The target was a DUF3224 domain-containing protein from Actinomycetes.

Target sequence: MDLHLDTPFSLDTWDGVADPAPADPDAPPTARVVLAKTYTGDQLTGSATGHALTTNGPRGASYVAQERITGTLAGRTGSFVLEHGASMGEGAPTAQWARVVAGSGTGELTGLQGTGVVAHQLLTLDVVLPD

Starting minibinder: MTNKEIVQKAIELVAKANDAETVKIVQSLTDEQKEVAKELHEEAVKNDKVSEEMKSTMTLVLLISLV

Predicted complex (target, then binder):
């Protein structure tokens, strides 16, 4: 079954720890972040915990993240890992992406596949649910 | 307040502290306000009068707004 979801969320936790300062003072800092989210869509409700890796400099920034979402998707209860990221910067196109990590689904979400984007406090996913 | 003024205040708050309360303020920006934040950063990169530290604060606001 193919399904399109638009799922609002809130970012409940964003706790970052900077990596050791690079030797080059001009190098943009990087960090590791612990995150938590609450998803409140009509077709996806749940909570998530996960991590991100960030680079944040004057001309550009990027993150990559994985989070495990636990809850109910289209009436099916379980969990899955969403990997996602974004980048922006001078001279580079903005990239935003999200993907269900293959094999990460549990319970009634076993075999879940999907792709999408995270933007504007909204998770947009196109998912494939096994019959 | 205008969208620009709201975004400028969010940037100022992040410059002072990058804590959970400030993150929530950035996450509360509307889609239009997030576009204004992107535009302000694009202008700042071209303006030598804006410090490198302020440019980094602007990218931090944008990064938090995308998570």
């Amino acid at each position: 079954m193919d399904l399109h979801l638009d799922t609002p969320f809130s970012l409940d936790t964003w706790d970052g720890v900077a990596d050791p300062a690079p030797a080059d003072p001009d190098a943009p800092p990087t960090a590791r972040v612990v995150l938590a989210k609450t998803y409140t869509g009509d077709q996806l409700t749940g909570s998530a915990t996960g991590h991100a890796l960030t680079t944040n400099g004057p001309r550009g920034a990027s993150y990559v993240a994985q989070e495990r979402i636990t809850g109910t998707l289209a009436g099916r209860t379980g969990s899955f890992v969403l990997e996602h990221g974004a980048s922006m910067g001078e001279g580079a196109p903005t990239a935003q992406w999200a993907r269900v990590v293959a094999g990460s689904g549990t319970g009634e979400l076993t075999g879940l596949q999907g792709t999408g984007v995270v933007a504007h406090q909204l998770l947009t996913l196109d998912v494939v649910l096994p019959d | 307040m205008t969208n620009k003024e709201i975004v400028q205040k969010a940037i100022e708050l992040v410059a002072k502290a990058n804590d959970a309360e400030t993150v929530k303020i950035v996450q509360s920006l509307t889609d239009e306000q997030k576009e204004v934040a992107k535009e302000l950063h694009e202008e700042a990169v071209k303006n030598d009068k804006v410090s490198e530290e302020m440019k980094s604060t602007m990218t931090l606001v944008l990064l938090i707004s995308l998570v």

All structures and binding effects described here were computed, not measured, and may be mistaken.

## Variant 1: position 28

The first replacement was S to H at binder position 28, where serine only grazed target Q121. The variant scored about level with the starting binder, which remained the working design. Histidine made equally little contact with Q121, suggesting that this side chain mattered little to recognition.

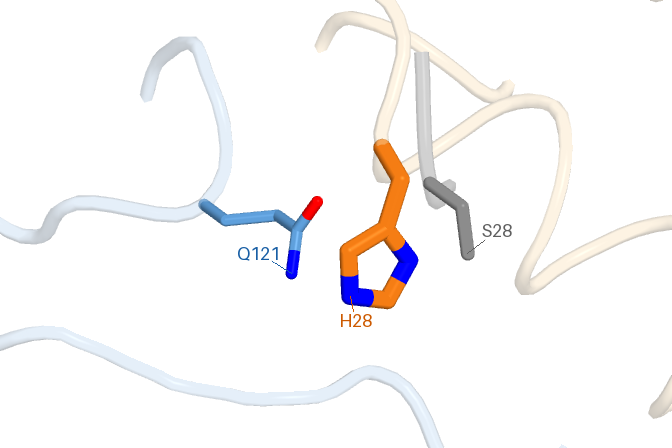
S to H at position 28 beside target Q121, with the old side chain gray, the new one orange and the target's residues blue. These views use one predicted model apiece and draw its polar contacts as dashes; the text follows the consensus of the predictions, so the two can differ.

## Variant 2: positions 59 and 60

T to S at position 59 was paired with L to D at position 60. Binder T59 had hydrogen-bonded to target N56 and the G57 backbone and rested on G60, while binder L60 lay against N56. Predicted binding was essentially unchanged. Serine kept the hydrogen bonds but lost the G60 contact, and aspartate hydrogen-bonded to N56, so gain and loss may have canceled.

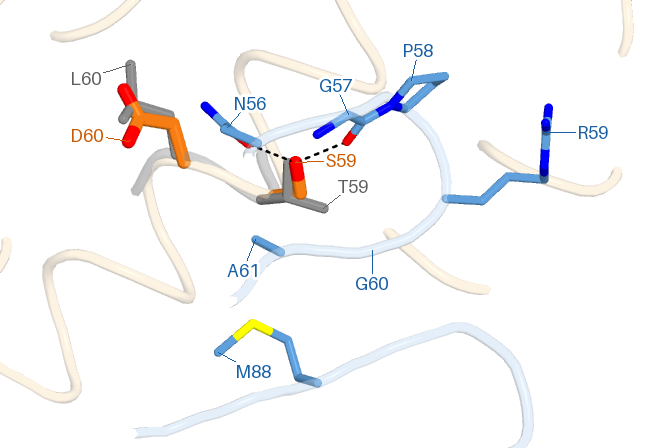
T to S at position 59 and L to D at position 60, near target N56, G57 and G60.

## Variant 3: position 60

L to S at position 60 removed the leucine lying against target N56. The calculation showed no clear preference, and leucine stayed. Serine scarcely reached N56, which implied that packing there was dispensable.

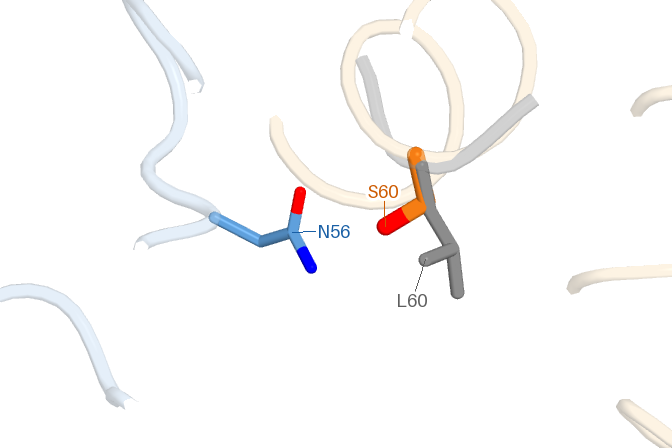
L to S at position 60 beside target N56.

## Variant 4: position 23

In the binder's second helix, V to A at position 23 shortened a side chain that touched target W14. This variant scored far above the working design and replaced it. Alanine still met W14, while binder I64 now packed against that tryptophan and binder A20 formed a backbone-to-backbone hydrogen bond with it. The smaller residue probably let the binder settle closer to this target strand.

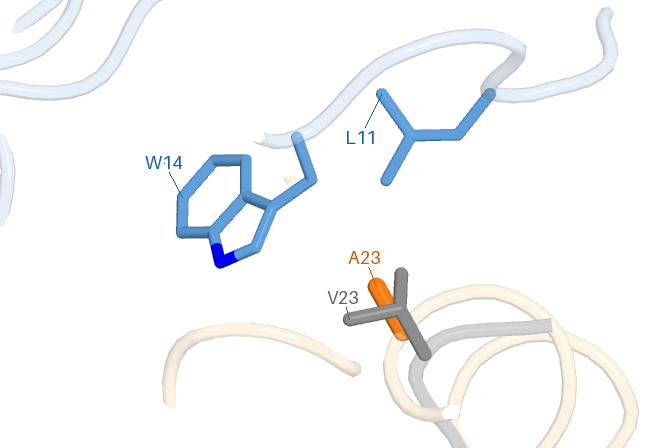
V to A at position 23, with target L11 and W14.

## Variant 5: positions 56 and 66

S to Y at position 56 came with L to M at position 66. Binder S56 had touched target G57 and bonded through its backbone to N56; binder L66 had touched target A86 and bonded likewise to Y63. The pair was predicted to destabilize the complex. Methionine additionally reached target M88 and Q96, but tyrosine lost the N56 bond, and hydrogen bonds to target W14 disappeared. These losses may have outweighed the added packing, though neither replacement was tested alone.

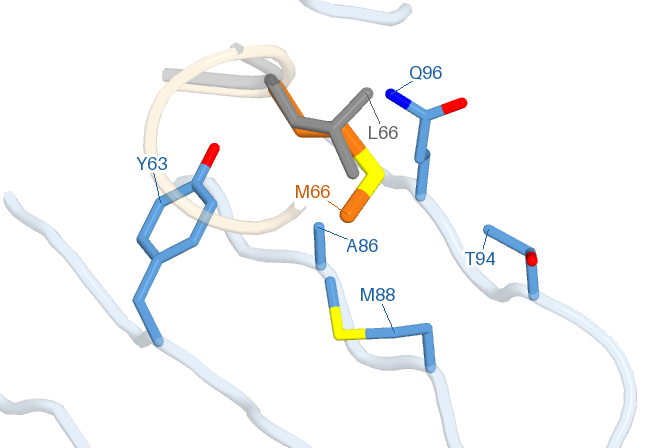
L to M at position 66 among target Y63, A86, M88 and Q96.

## Variant 6: position 59

T to A at position 59 removed a side chain that hydrogen-bonded to the target's G57 backbone and packed against G60. The variant was predicted to bind more weakly. Alanine only brushed target N56, G57 and A61, presumably because it lacked threonine's hydroxyl and reach.

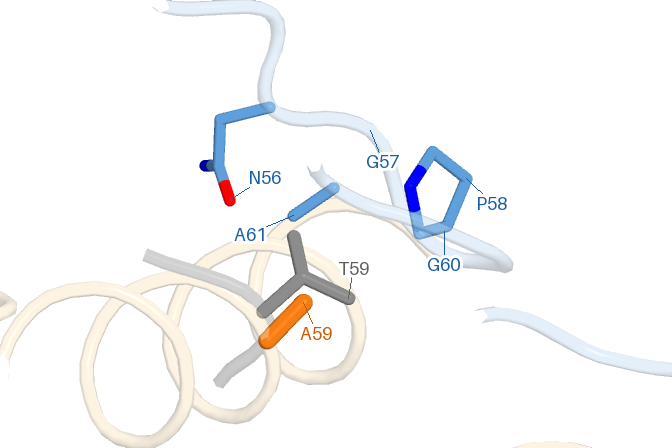
T to A at position 59 near target N56, G57 and G60.

## Variant 7: position 34

In the third helix, K to R at position 34 exchanged a lysine that hydrogen-bonded to target H120. The calculation favored the replacement, and it joined A23 in the working design. Arginine both bonded to H120 and packed against it, and the backbones of binder Q27 and S65 gained hydrogen bonds to the same residue. Its flat guanidinium group plausibly suited the histidine better than lysine's compact amine.

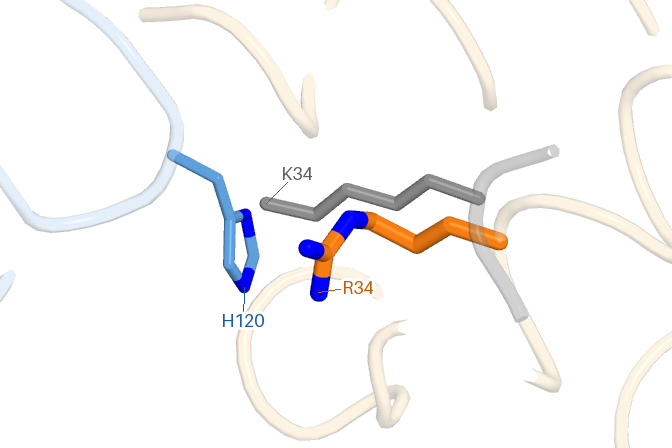
K to R at position 34 beside target H120.

## Variant 8: position 62

L to Y at position 62 altered the fourth helix where it rested on target M88. The variant underperformed in silico. Tyrosine also contacted M88, so the local contacts did not explain the result. A backbone hydrogen bond between binder N18 and target G16 was lost, hinting that the larger ring shifted the binder.

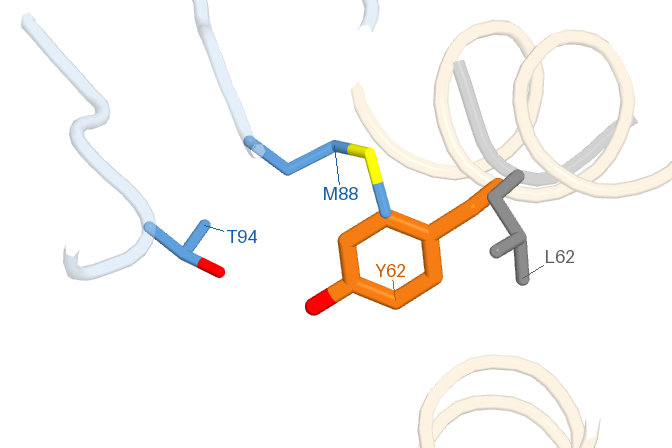
L to Y at position 62, with target M88 and T94.

## Variant 9: threonine at position 56

S to T at position 56 added a methyl group to a serine that touched target G57 and hydrogen-bonded to N56 through both backbone and side chain. The variant scored below the working design. Threonine lay against N56 and G57 without those bonds; its branch may have prevented the close approach they required.

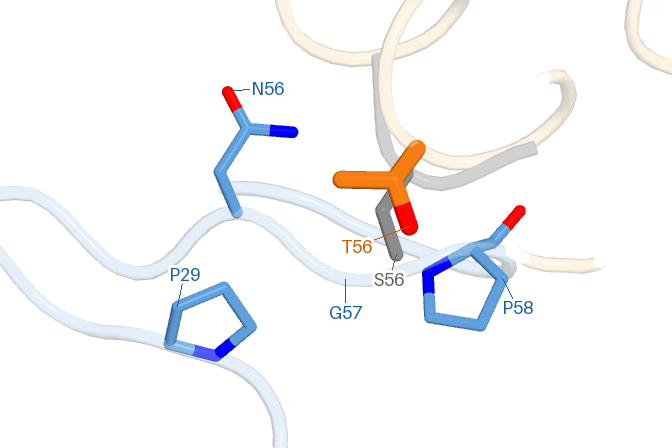
S to T at position 56 near target N56, G57 and P58.

## Variant 10: valine at position 56

S to V at position 56 put a nonpolar group in place of the same serine, the partner of target N56 and G57. Weaker binding was predicted. Valine touched target G57 and P58 but made no bond to N56. Tyrosine and threonine had also lost that link, consistent with a site suited to a small residue.

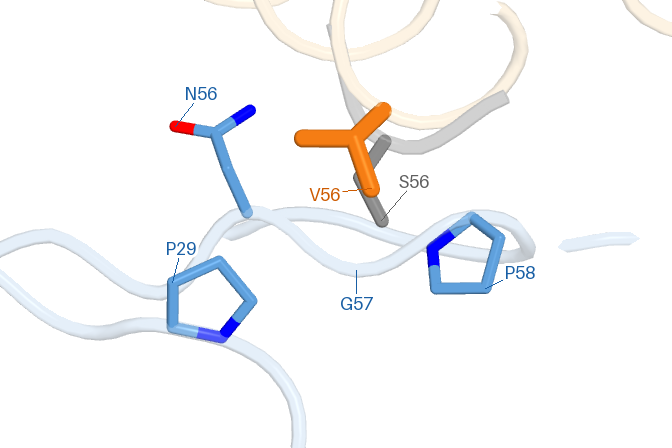
S to V at position 56 near target N56, G57 and P58.

## Variant 11: position 60

L to N at position 60 placed an amide where leucine had packed against target N56. The calculation disfavored it. Asparagine hydrogen-bonded to N56, but binder S56 lost its backbone bond to that residue, and binder N18 lost its bonds to target W14 and G16. Since serine had been tolerated earlier, these rearrangements were a likelier cause than polarity itself.

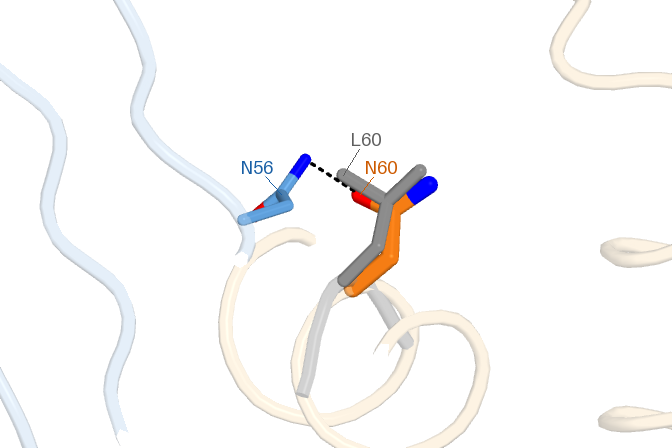
L to N at position 60 beside target N56.

## Variant 12: positions 60 and 63

L to K at position 60 accompanied L to I at position 63. Binder L60 had touched target N56, and binder L63 had covered target T54, A61, S62 and Y63. The variant was predicted to bind more tightly, and both replacements entered the working design.

Lysine hardly contacted N56, while isoleucine traded T54 for target A86. Binder D19 also took over from N18 and A20 at target W14 and G16. A better fit of the isoleucine was one possible reason, but the two contributions could not be separated.

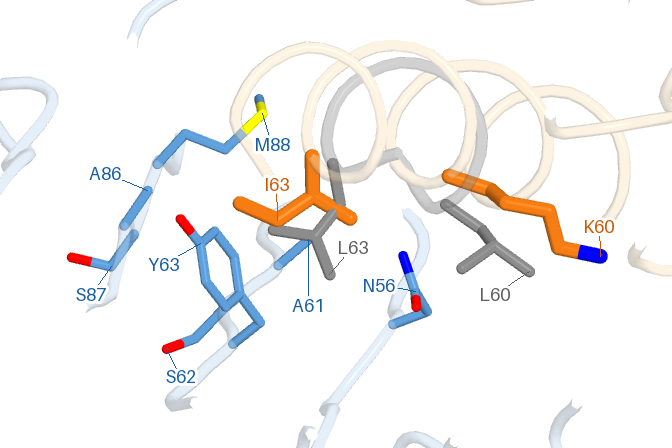
L to K at position 60 and L to I at position 63, with target N56, Y63 and A86.

## Variant 13: position 59

T to A at position 59 was repeated in the new working design, where threonine still engaged the target's G57 backbone and G60. The variant scored far below that design. Alanine made only glancing contacts with target G57, A61 and M88, and binder D19 lost its hold on target W14 and G16. Threonine therefore seemed to help position the binder beyond its own site.

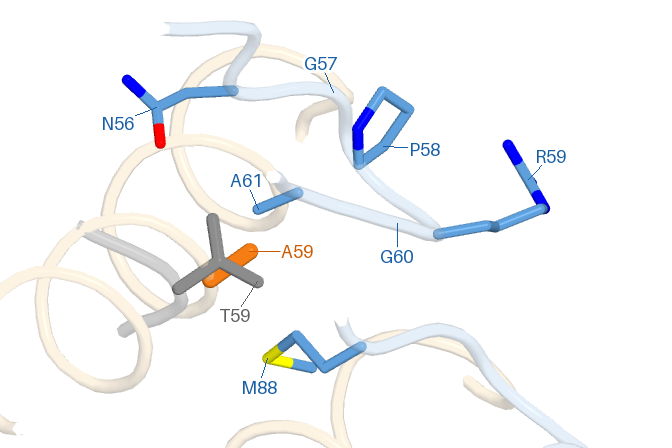
T to A at position 59, with target G57, G60, A61 and M88.

## Variant 14: positions 19 and 66

D to E at position 19 was combined with L to K at position 66. Binder D19 had touched target W14 and bonded to the G16 backbone, close to the like-charged D15. Binder L66 had packed against target A86, Q96 and A119. Together the replacements underperformed in silico. Glutamate hydrogen-bonded to W14 instead of G16, and lysine lost A119. A charge in this partly nonpolar patch may have been costly, although either replacement could have been responsible.

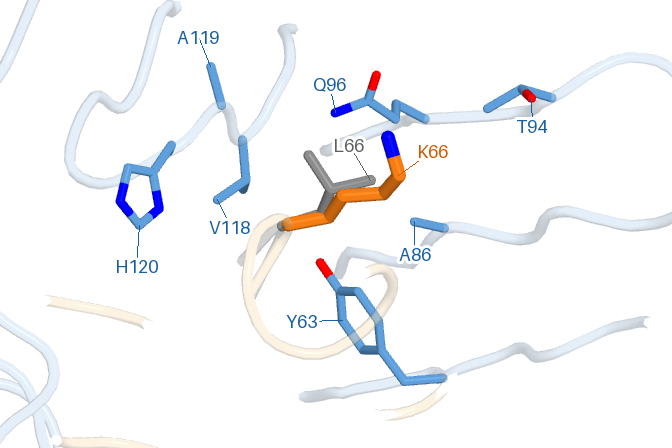
L to K at position 66 among target A86, Q96 and A119.

## Variant 15: positions 41 and 65

H to D at position 41 came with S to Q at position 65. Binder H41 had hydrogen-bonded to the target's P58 backbone and leaned on R59, while binder S65 had packed against target H120 and bonded to it through its backbone. The complex was predicted to be less stable. Aspartate found no lasting partner, and glutamine retained only a backbone link to H120. Unlike histidine, aspartate normally cannot donate a side-chain hydrogen bond to a carbonyl, which may have contributed to the joint result.

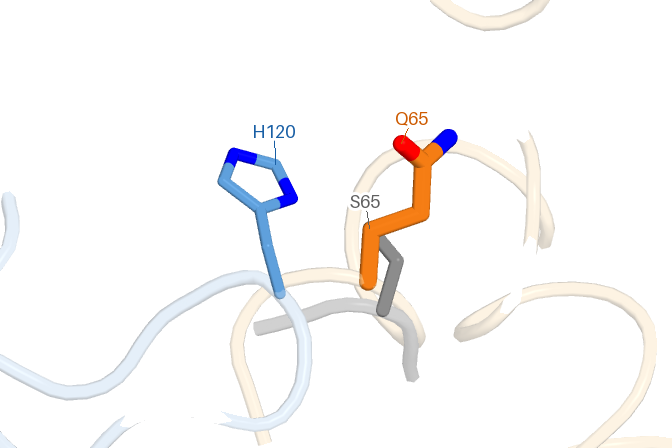
S to Q at position 65 beside target H120.

## Variant 16: positions 59 and 63

T to A at position 59 was joined by I to L at position 63. Threonine had engaged target G57 and G60, and isoleucine had covered target A61, S62, Y63 and A86. The calculation strongly disfavored the pair. Alanine lost the G57 hydrogen bond, and leucine exchanged A86 for target T54. The alanine alone had already caused a large decline, so leucine's effect remained unclear.

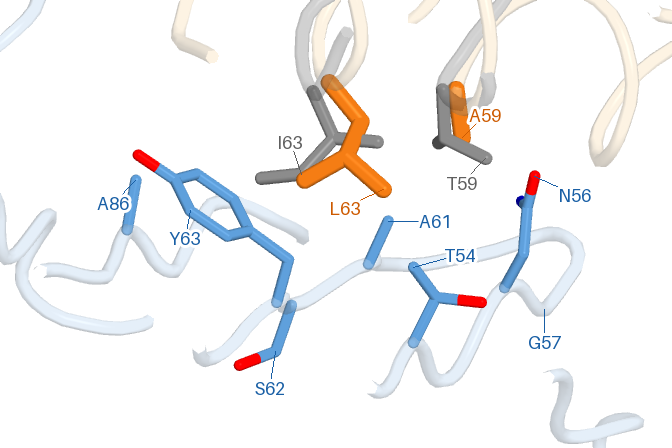
T to A at position 59 and I to L at position 63, near target T54, G57, Y63 and A86.

## The final design

The best design carried V to A at position 23, K to R at position 34, L to K at position 60 and L to I at position 63. It scored far above the starting binder, and its interface was predicted with confidence.

Final sequence: MTNKEIVQKAIELVAKANDAETAKIVQSLTDEQREVAKELHEEAVKNDKVSEEMKSTMTKVLIISLV

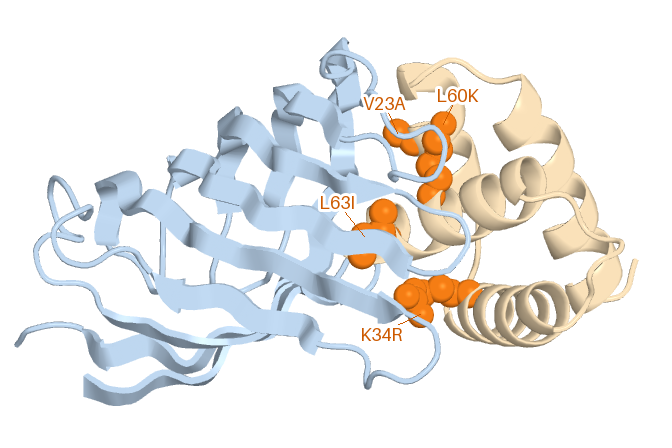
The final complex, with the target pale blue, the binder pale orange and side chains that differ from the start as orange spheres.

## What the target preferred

The predictions favored a small side chain at binder position 23 near target W14, where alanine gave the largest gain, and arginine at position 34 against target H120. Along the target's N56 to G60 stretch, they favored the small hydroxyl-bearing S56 and T59 of the binder's fourth helix. Aliphatic binder residues L62, I63, I64, L66 and V67 covered target W14, Y63, A86 and M88. Binder H41 and E52 engaged target P58 and R59, although the salt bridge from E52 to R59 was never tested.

The calculation disfavored alanine at binder position 59, larger residues at 56, tyrosine at 62 and asparagine at the otherwise tolerant position 60. Aspartate at 41, glutamate at 19, glutamine at 65 and methionine or lysine at 66 appeared only in disfavored pairs, so the evidence against each was weaker.